A nanobody against a HigA family antidote protein

The starting design is a nanobody modelled against a bacterial addiction module antidote protein of the HigA family, possibly just one domain of it. It lies across a loop near the target's N-terminus and the neighbouring helices.

Target sequence: MVRVPKYGPPTHPGEMLFEEFLEPLKMTQVELAERLGVSYPRINELIHGKRGVTPDTALRLERLFGMEAQFWLNLQLAWDLYHVSHSPSAKVIRKIKLLPGLARGVNG

Starting nanobody sequence: EVQLVESGGGLVQAGGSLRLSCVASGITFNLYEMAWYRQPPGNERDWVATISRRKTNYADSVKGRFTVSRDNAKNTLYLQMNSLEPEDTATYYCWDMARNIWGQGTLVTVSS

Co-folded model of the target and the binder:
């Protein structure tokens, strides 16, 4: 009744960017930063999972690679939900009771 | 728009095997990261397995018994389930995480 759904570990958006876009295209992180018009550290931190994808980054990636900004933001959302659900907060969240008279959704 | 349709569920005795399929239709494009989830009767939906281009990951409860694979030419994701146990009884769903698209599910019942 008050359980948080169990999510599997997702791929970080930066890992997706590197493995599915940069590596196959043989594009360096320096070149990506230049093409996106952002700093190299911003790209490096994203690729190494130290920085998330923001809407600004997602829109730049959409312009360069043609993959919708929502694609990148959905990966970030899944990442964030996973980590919250596996953090100390999860114990507190699981104790929140469903309001009487409501039903839980079927999809998480 | 992309649709995901699971099939291959059914009734099987403990120790048996089933192979589930998930066919993506609508727009022809790459499936970057796909997952299997399951919802036991009266419970929440739980993660089973994930496949990306380079790696697979499994929930501890199915490791060694289940294998996820895909055929990109057919836009099809598979879940091979061996050594089935009554605890594996659930509706199984495939999920395209980046597009946030779920299939309708296929029921697997494992009797003892």
């Amino acid at each position: 009744m008050v359980r948080v759904p169990k999510y599997g570990p997702p791929t970080h958006p930066g890992e997706m960017l590197f493995e599915e876009f940069l590596e196959p295209l043989k594009m360096t992180q320096v070149e990506l930063a230049e093409r996106l018009g952002v700093s190299y550290p911003r790209i490096n931190e994203l690729i190494h999972g130290k920085r998330g994808v923001t809407p600004d980054t997602a829109l730049r990636l959409e312009r360069l690679f043609g993959m919708e900004a929502q694609f990148w933001l959905n990966l970030q959302l899944a990442w964030d939900l996973y980590h919250v659900s596996h953090s100390p907060s999860a114990k507190v969240i699981r104790k929140i009771k469903l309001l009487p008279g409501l039903a839980r959704g079927v999809n998480g | 728009e992309v649709q995901l349709v699971e099939s291959g569920g059914g009734l099987v005795q403990a120790g048996g095997s089933l192979r589930l399929s998930c066919v993506a239709s609508g727009i022809t494009f790459n499936l970057y990261e796909m997952a299997w989830y399951r919802q036991p009767p009266g419970n929440e939906r739980d993660w089973v397995a994930t496949i990306s281009r380079r790696k697979t990951n499994y929930a501890d409860s199915v490791k060694g018994r289940f294998t996820v694979s895909r055929d990109n030419a057919k836009n099809t994701l598979y879940l091979q389930m061996n050594s089935l146990e009554p605890e594996d009884t659930a509706t199984y769903y495939c999920w395209d995480m980046a597009r946030n698209i779920w299939g309708q599910g296929t029921l697997v019942t494992v009797s003892s």

Residues are numbered sequentially along each chain, without an antibody numbering scheme. Every structure and outcome here is computed, and nothing has been measured in the lab.

The nanobody's framework follows the target loop, with W47 lying along Y7, G8 and P9. In CDR1, Y32 rests among target M16, E20, F21, M67 and F71, while E33 hydrogen-bonds to target T11. CDR2 offers R53, R54 and K55 to the target's E20, E23 and E15, respectively. In CDR3, M97 and A98 meet the helix carrying target F71, N74, L75 and A78. Each variant is built on the running best, initially this design, and compared with it.

N100D, in CDR3, scores level with the starting design. The asparagine only grazes target N74, whereas the aspartate touches target M1 and hydrogen-bonds to its backbone. The nanobody also shifts, gaining contacts through F29 but losing the backbone hydrogen bond between W47 and target K6. These gains and losses may cancel, and the change is not kept.

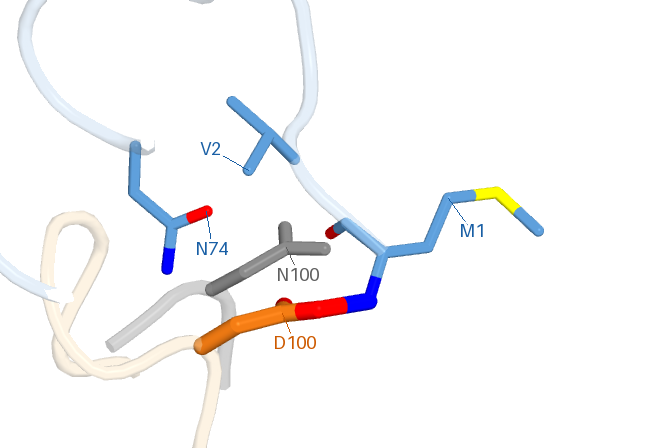
N100D with target M1, V2 and N74; in the close-ups, the old side chain is gray, the new one orange and the target's residues blue. Here and below, any dashes link polar atoms that lie close in one sampled model; only those that persist from model to model count as bonds in the text.

With N30R, in CDR1, predicted binding is weaker. The asparagine has no consistent contact with the target, and with arginine the complex cannot be placed reliably. An arginine might seem a good match for so acidic a surface, and the contacts do not explain why it fares worse. N30 stays.

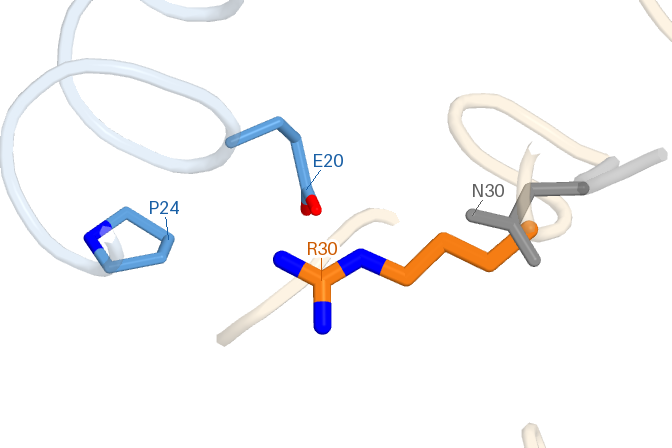
N30R with target E20 and P24.

A98G, in CDR3, scores above the running best and is carried forward. Alanine touches target F71 and L75 and hydrogen-bonds to target N74 through its backbone. Glycine gives up the nonpolar contacts but keeps that bond, and nanobody E33 settles against target T11. Losing contacts can evidently be worthwhile: the space may be tight even for a methyl group, or the loop may benefit from glycine's backbone freedom.

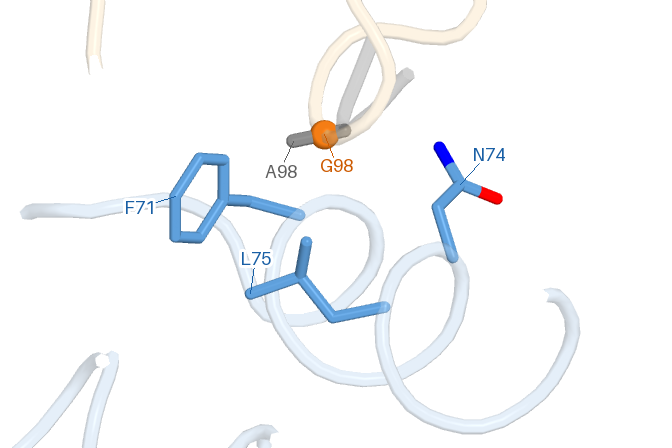
A98G with target F71, N74 and L75.

G98D makes predicted binding much weaker. Where glycine holds its backbone bond to target N74, aspartate leaves no dependable model of the complex. It probably brings both bulk and a poorly solvated charge up against target F71 and L75. Glycine is retained.

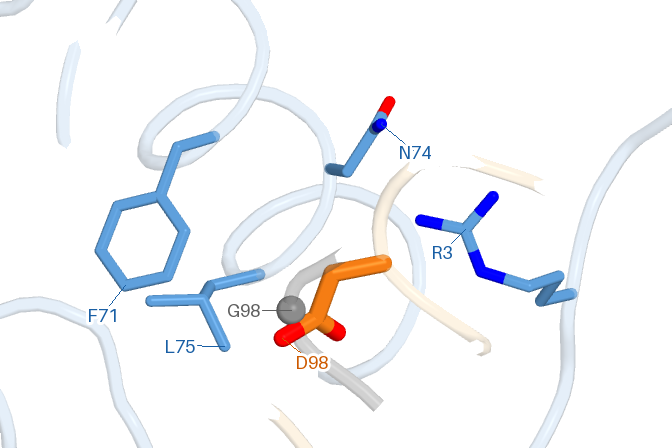
G98D with target R3, F71, N74 and L75.

T50I, in CDR2, strengthens predicted binding and joins the running best. Threonine makes no lasting contact, but isoleucine lies against target G8 and P9. Nanobody W47 also gains contact with target K6, although Y32 loses touch with target F21. Glycine and proline expose a surface that a nonpolar side chain can cover, which plausibly accounts for the gain.

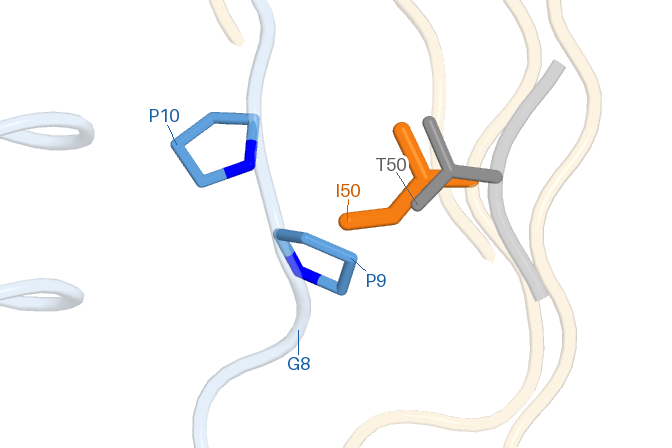
T50I with target G8, P9 and P10.

Y32R, in CDR1, scores far below the running best and is dropped. The tyrosine ring nestles among target M16, E20, M67 and F71, while the arginine variant has no trustworthy placement. Although E20 could in principle pair with arginine, the rest of this patch is hydrophobic and probably needs a broad, uncharged ring.

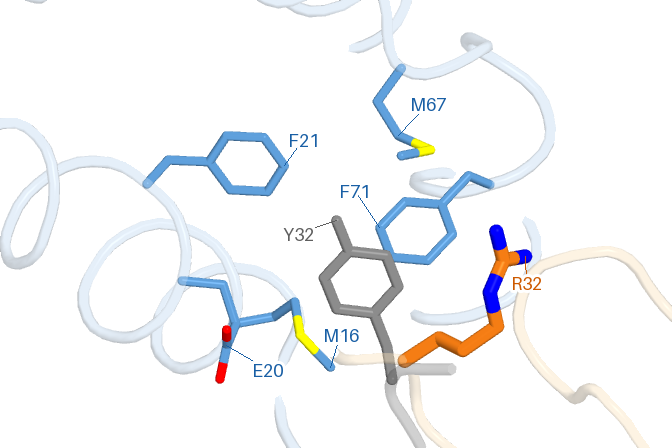
Y32R with target M16, E20, F21, M67 and F71.

For G98W, predicted binding is far weaker. Glycine's backbone bond to target N74 gives way to a complex that cannot be modelled with confidence. Tryptophan is chemically suited to target F71 and L75, so size is the likelier problem. Alanine, aspartate and tryptophan all trail glycine, suggesting little room for any side chain, and G98 remains.

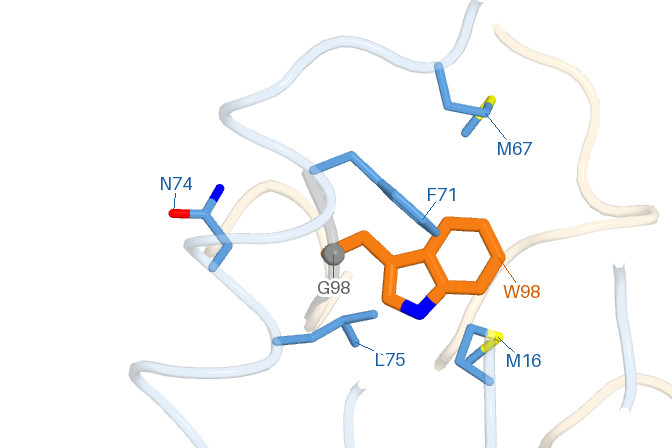
G98W with target M16, M67, F71, N74 and L75.

S52F, in CDR2, scores well below the running best. Serine only brushes target T11, yet with phenylalanine no convincing arrangement emerges. A light contact need not mean spare room, and the ring may crowd the target loop or disturb CDR2 itself. The change is discarded.

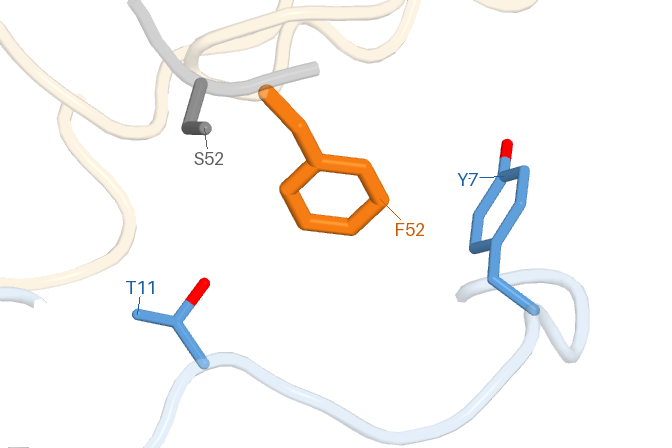
S52F with target Y7 and T11.

M97V, in CDR3, gives stronger predicted binding and becomes part of the running best. Methionine reaches target P10, whereas valine sits against target L75, and nanobody Y32 recovers its contact with target F21. The shorter, branched side chain stays hydrophobic and may let CDR3 and CDR1 fit more snugly against the helices.

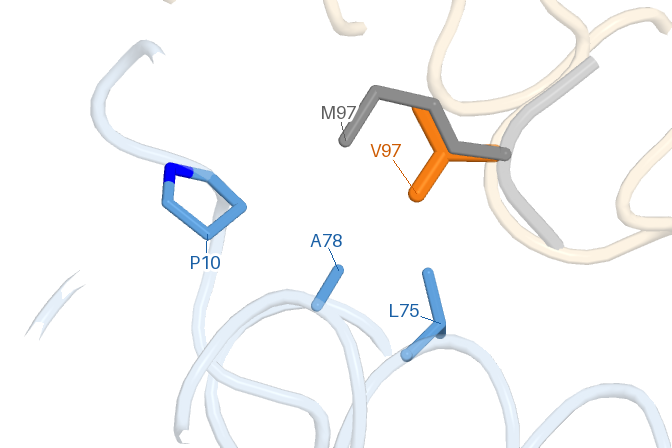
M97V with target P10, L75 and A78.

Y32F leaves predicted binding essentially unchanged. Both rings touch target M16, E20, F21, M67 and F71, so the tyrosine hydroxyl appears dispensable. Set beside the arginine result, this points to the aromatic ring as the useful feature. The running best keeps tyrosine.

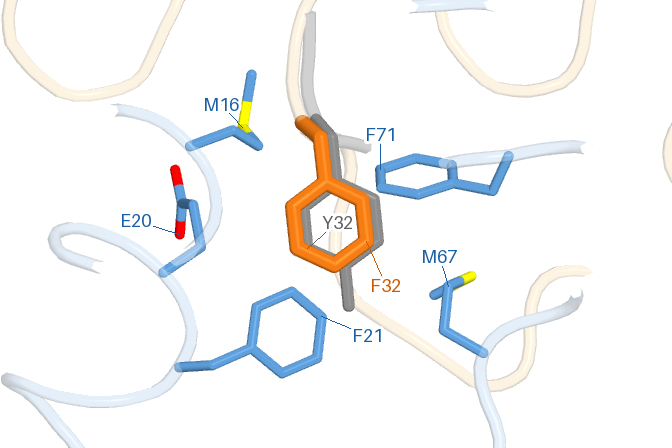
Y32F with target M16, E20, F21, M67 and F71.

R54K, in CDR2, scores about the same as the running best. Like arginine, lysine lies along target E19 and forms a salt bridge with target E23. Either long, positive side chain seems to serve, and R54 stays.

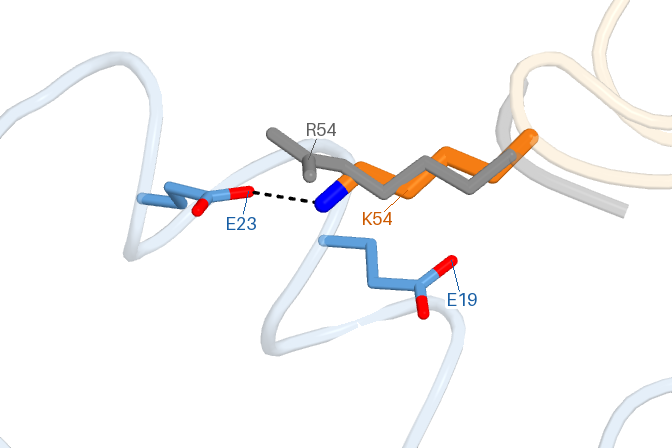
R54K with target E19 and E23.

N100D, now made on the updated running best, makes no appreciable difference to predicted binding. Both residues merely skim target N74, and nanobody D46 loses a hydrogen bond to the backbone of target K6. The earlier contact with target M1 does not recur, so it is a poor feature to design around. N100 is kept.

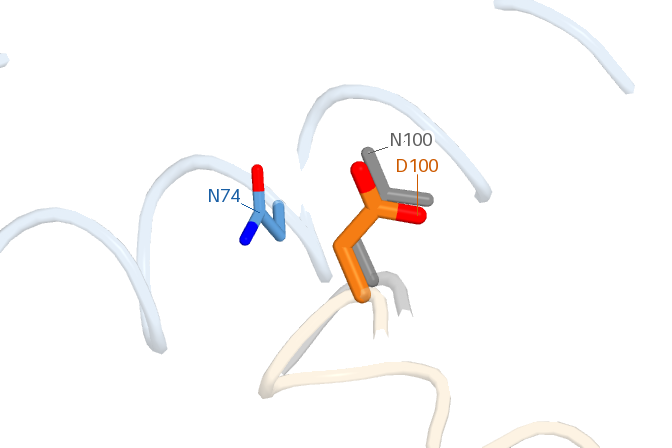
N100D with target N74.

With S52L, predicted binding is much weaker. Serine's light touch on target T11 is replaced by a complex too uncertain to interpret. Leucine and phenylalanine both add bulk and remove a hydroxyl, so this position probably needs smallness, polarity or both. Serine remains.

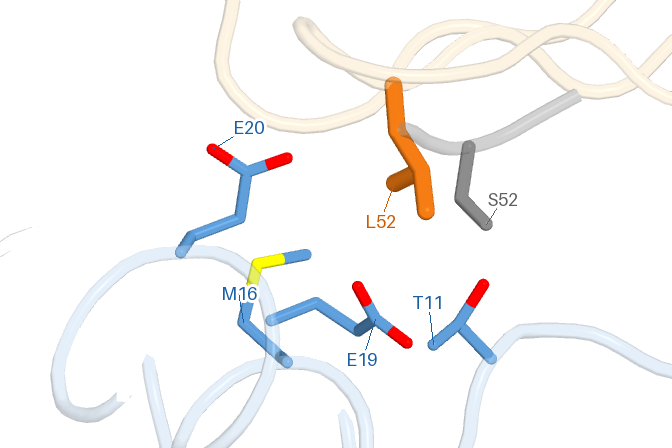
S52L with target T11, M16, E19 and E20.

R53K, in CDR2, scores above the running best and is adopted. At this stage arginine hydrogen-bonds to the backbone of target E19, touches E20 and forms a salt bridge with E23. Lysine loses that bridge, keeps the other contacts and also lies against E19. Elsewhere, nanobody R70 gains a salt bridge to target E20, while D46 and W47 each lose a contact with target K6. The slimmer lysine may let the charges around this helix arrange themselves better, though the contacts do not single out a cause.

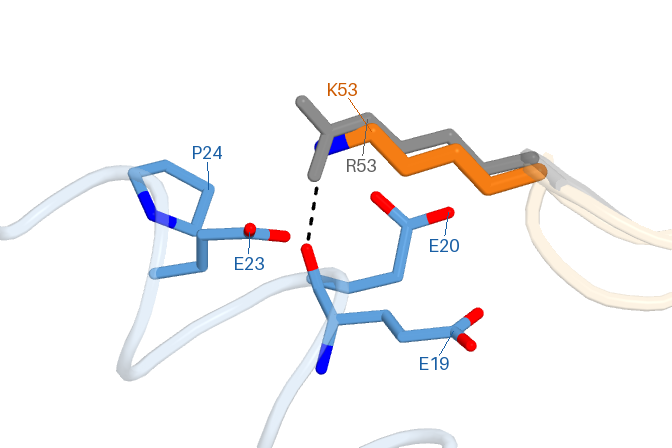
R53K with target E19, E20, E23 and P24.

E33H, in CDR1, scores far below the running best. Glutamate touches target P10 and T11 and hydrogen-bonds to both the backbone and side chain of T11. Histidine keeps the side-chain bond and reaches target E15 and M16, but loses P10 and the backbone bond. Nanobody Y32 also parts from target F21, and W47 loses its backbone bond to target K6, although K53 gains a salt bridge to target E23. Glutamate's fuller grip on T11 may hold the wider interface in register, and it is retained.

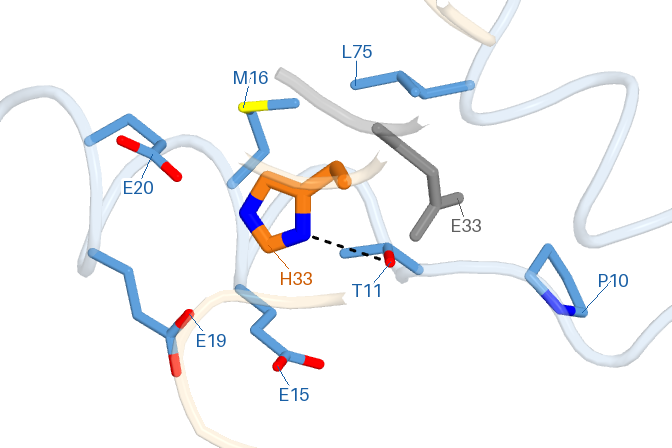
E33H with target P10, T11, E15, M16, E19, E20 and L75.

I50L weakens predicted binding. Isoleucine rests firmly on target G8 and P9, whereas leucine only grazes P9 and P10, and a gained salt bridge between nanobody K53 and target E23 does not compensate. The two side chains are isomers, so shape is the likely difference: isoleucine branches closer to the backbone. Since threonine shares that branching but also trails isoleucine, nonpolar bulk seems to matter too. I50 stays.

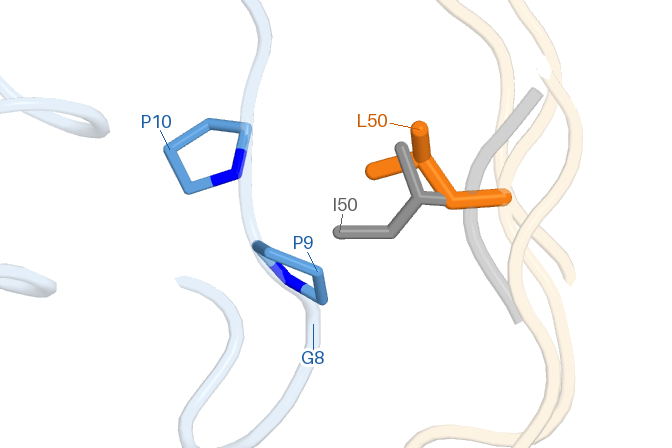
I50L with target G8, P9 and P10.

The overall best design carries T50I/R53K/M97V/A98G. It scores far above the starting design, and its modelled interface is moderately confident.

Final nanobody sequence: EVQLVESGGGLVQAGGSLRLSCVASGITFNLYEMAWYRQPPGNERDWVAIISKRKTNYADSVKGRFTVSRDNAKNTLYLQMNSLEPEDTATYYCWDVGRNIWGQGTLVTVSS

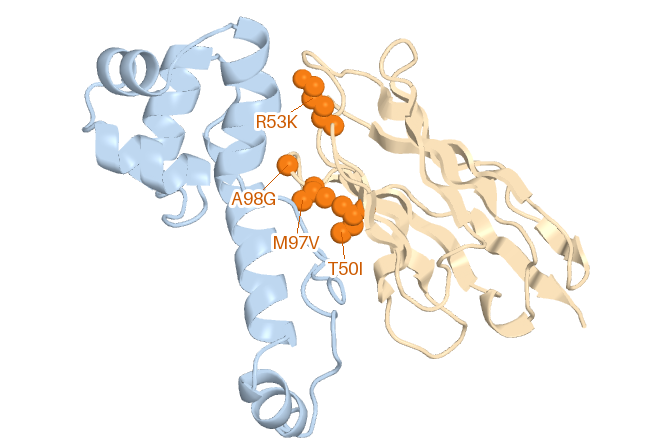
The whole final complex, with the target pale blue, the nanobody pale orange and the side chains that differ from the start shown as orange spheres.

Against this target, the predictions favor a binder that follows the N-terminal loop closely. Nanobody R45 and W47 make backbone bonds to target K6, W47 and an isoleucine at 50 cover target G8 and P9, and glutamate at 33 and a small, polar serine at 52 hydrogen-bond to target T11. The hydrophobic patch around target M16, F21, M67 and F71 suits an aromatic ring at 32, either tyrosine or phenylalanine. Beside target N74 and L75, compact residues do best, with valine at 97 and glycine at 98.

For the acidic helix running from target E15 to E23, the models favor lysine at 53 and accept either lysine or arginine at 54. K55 and R70 add salt bridges there, though neither is varied. The predictions argue against side chains at 98, bulky hydrophobic residues at 52, arginine at 30 or 32, histidine at 33 and leucine at 50. Throughout, they tend to reward a close fit more than added size or an extra charge pair.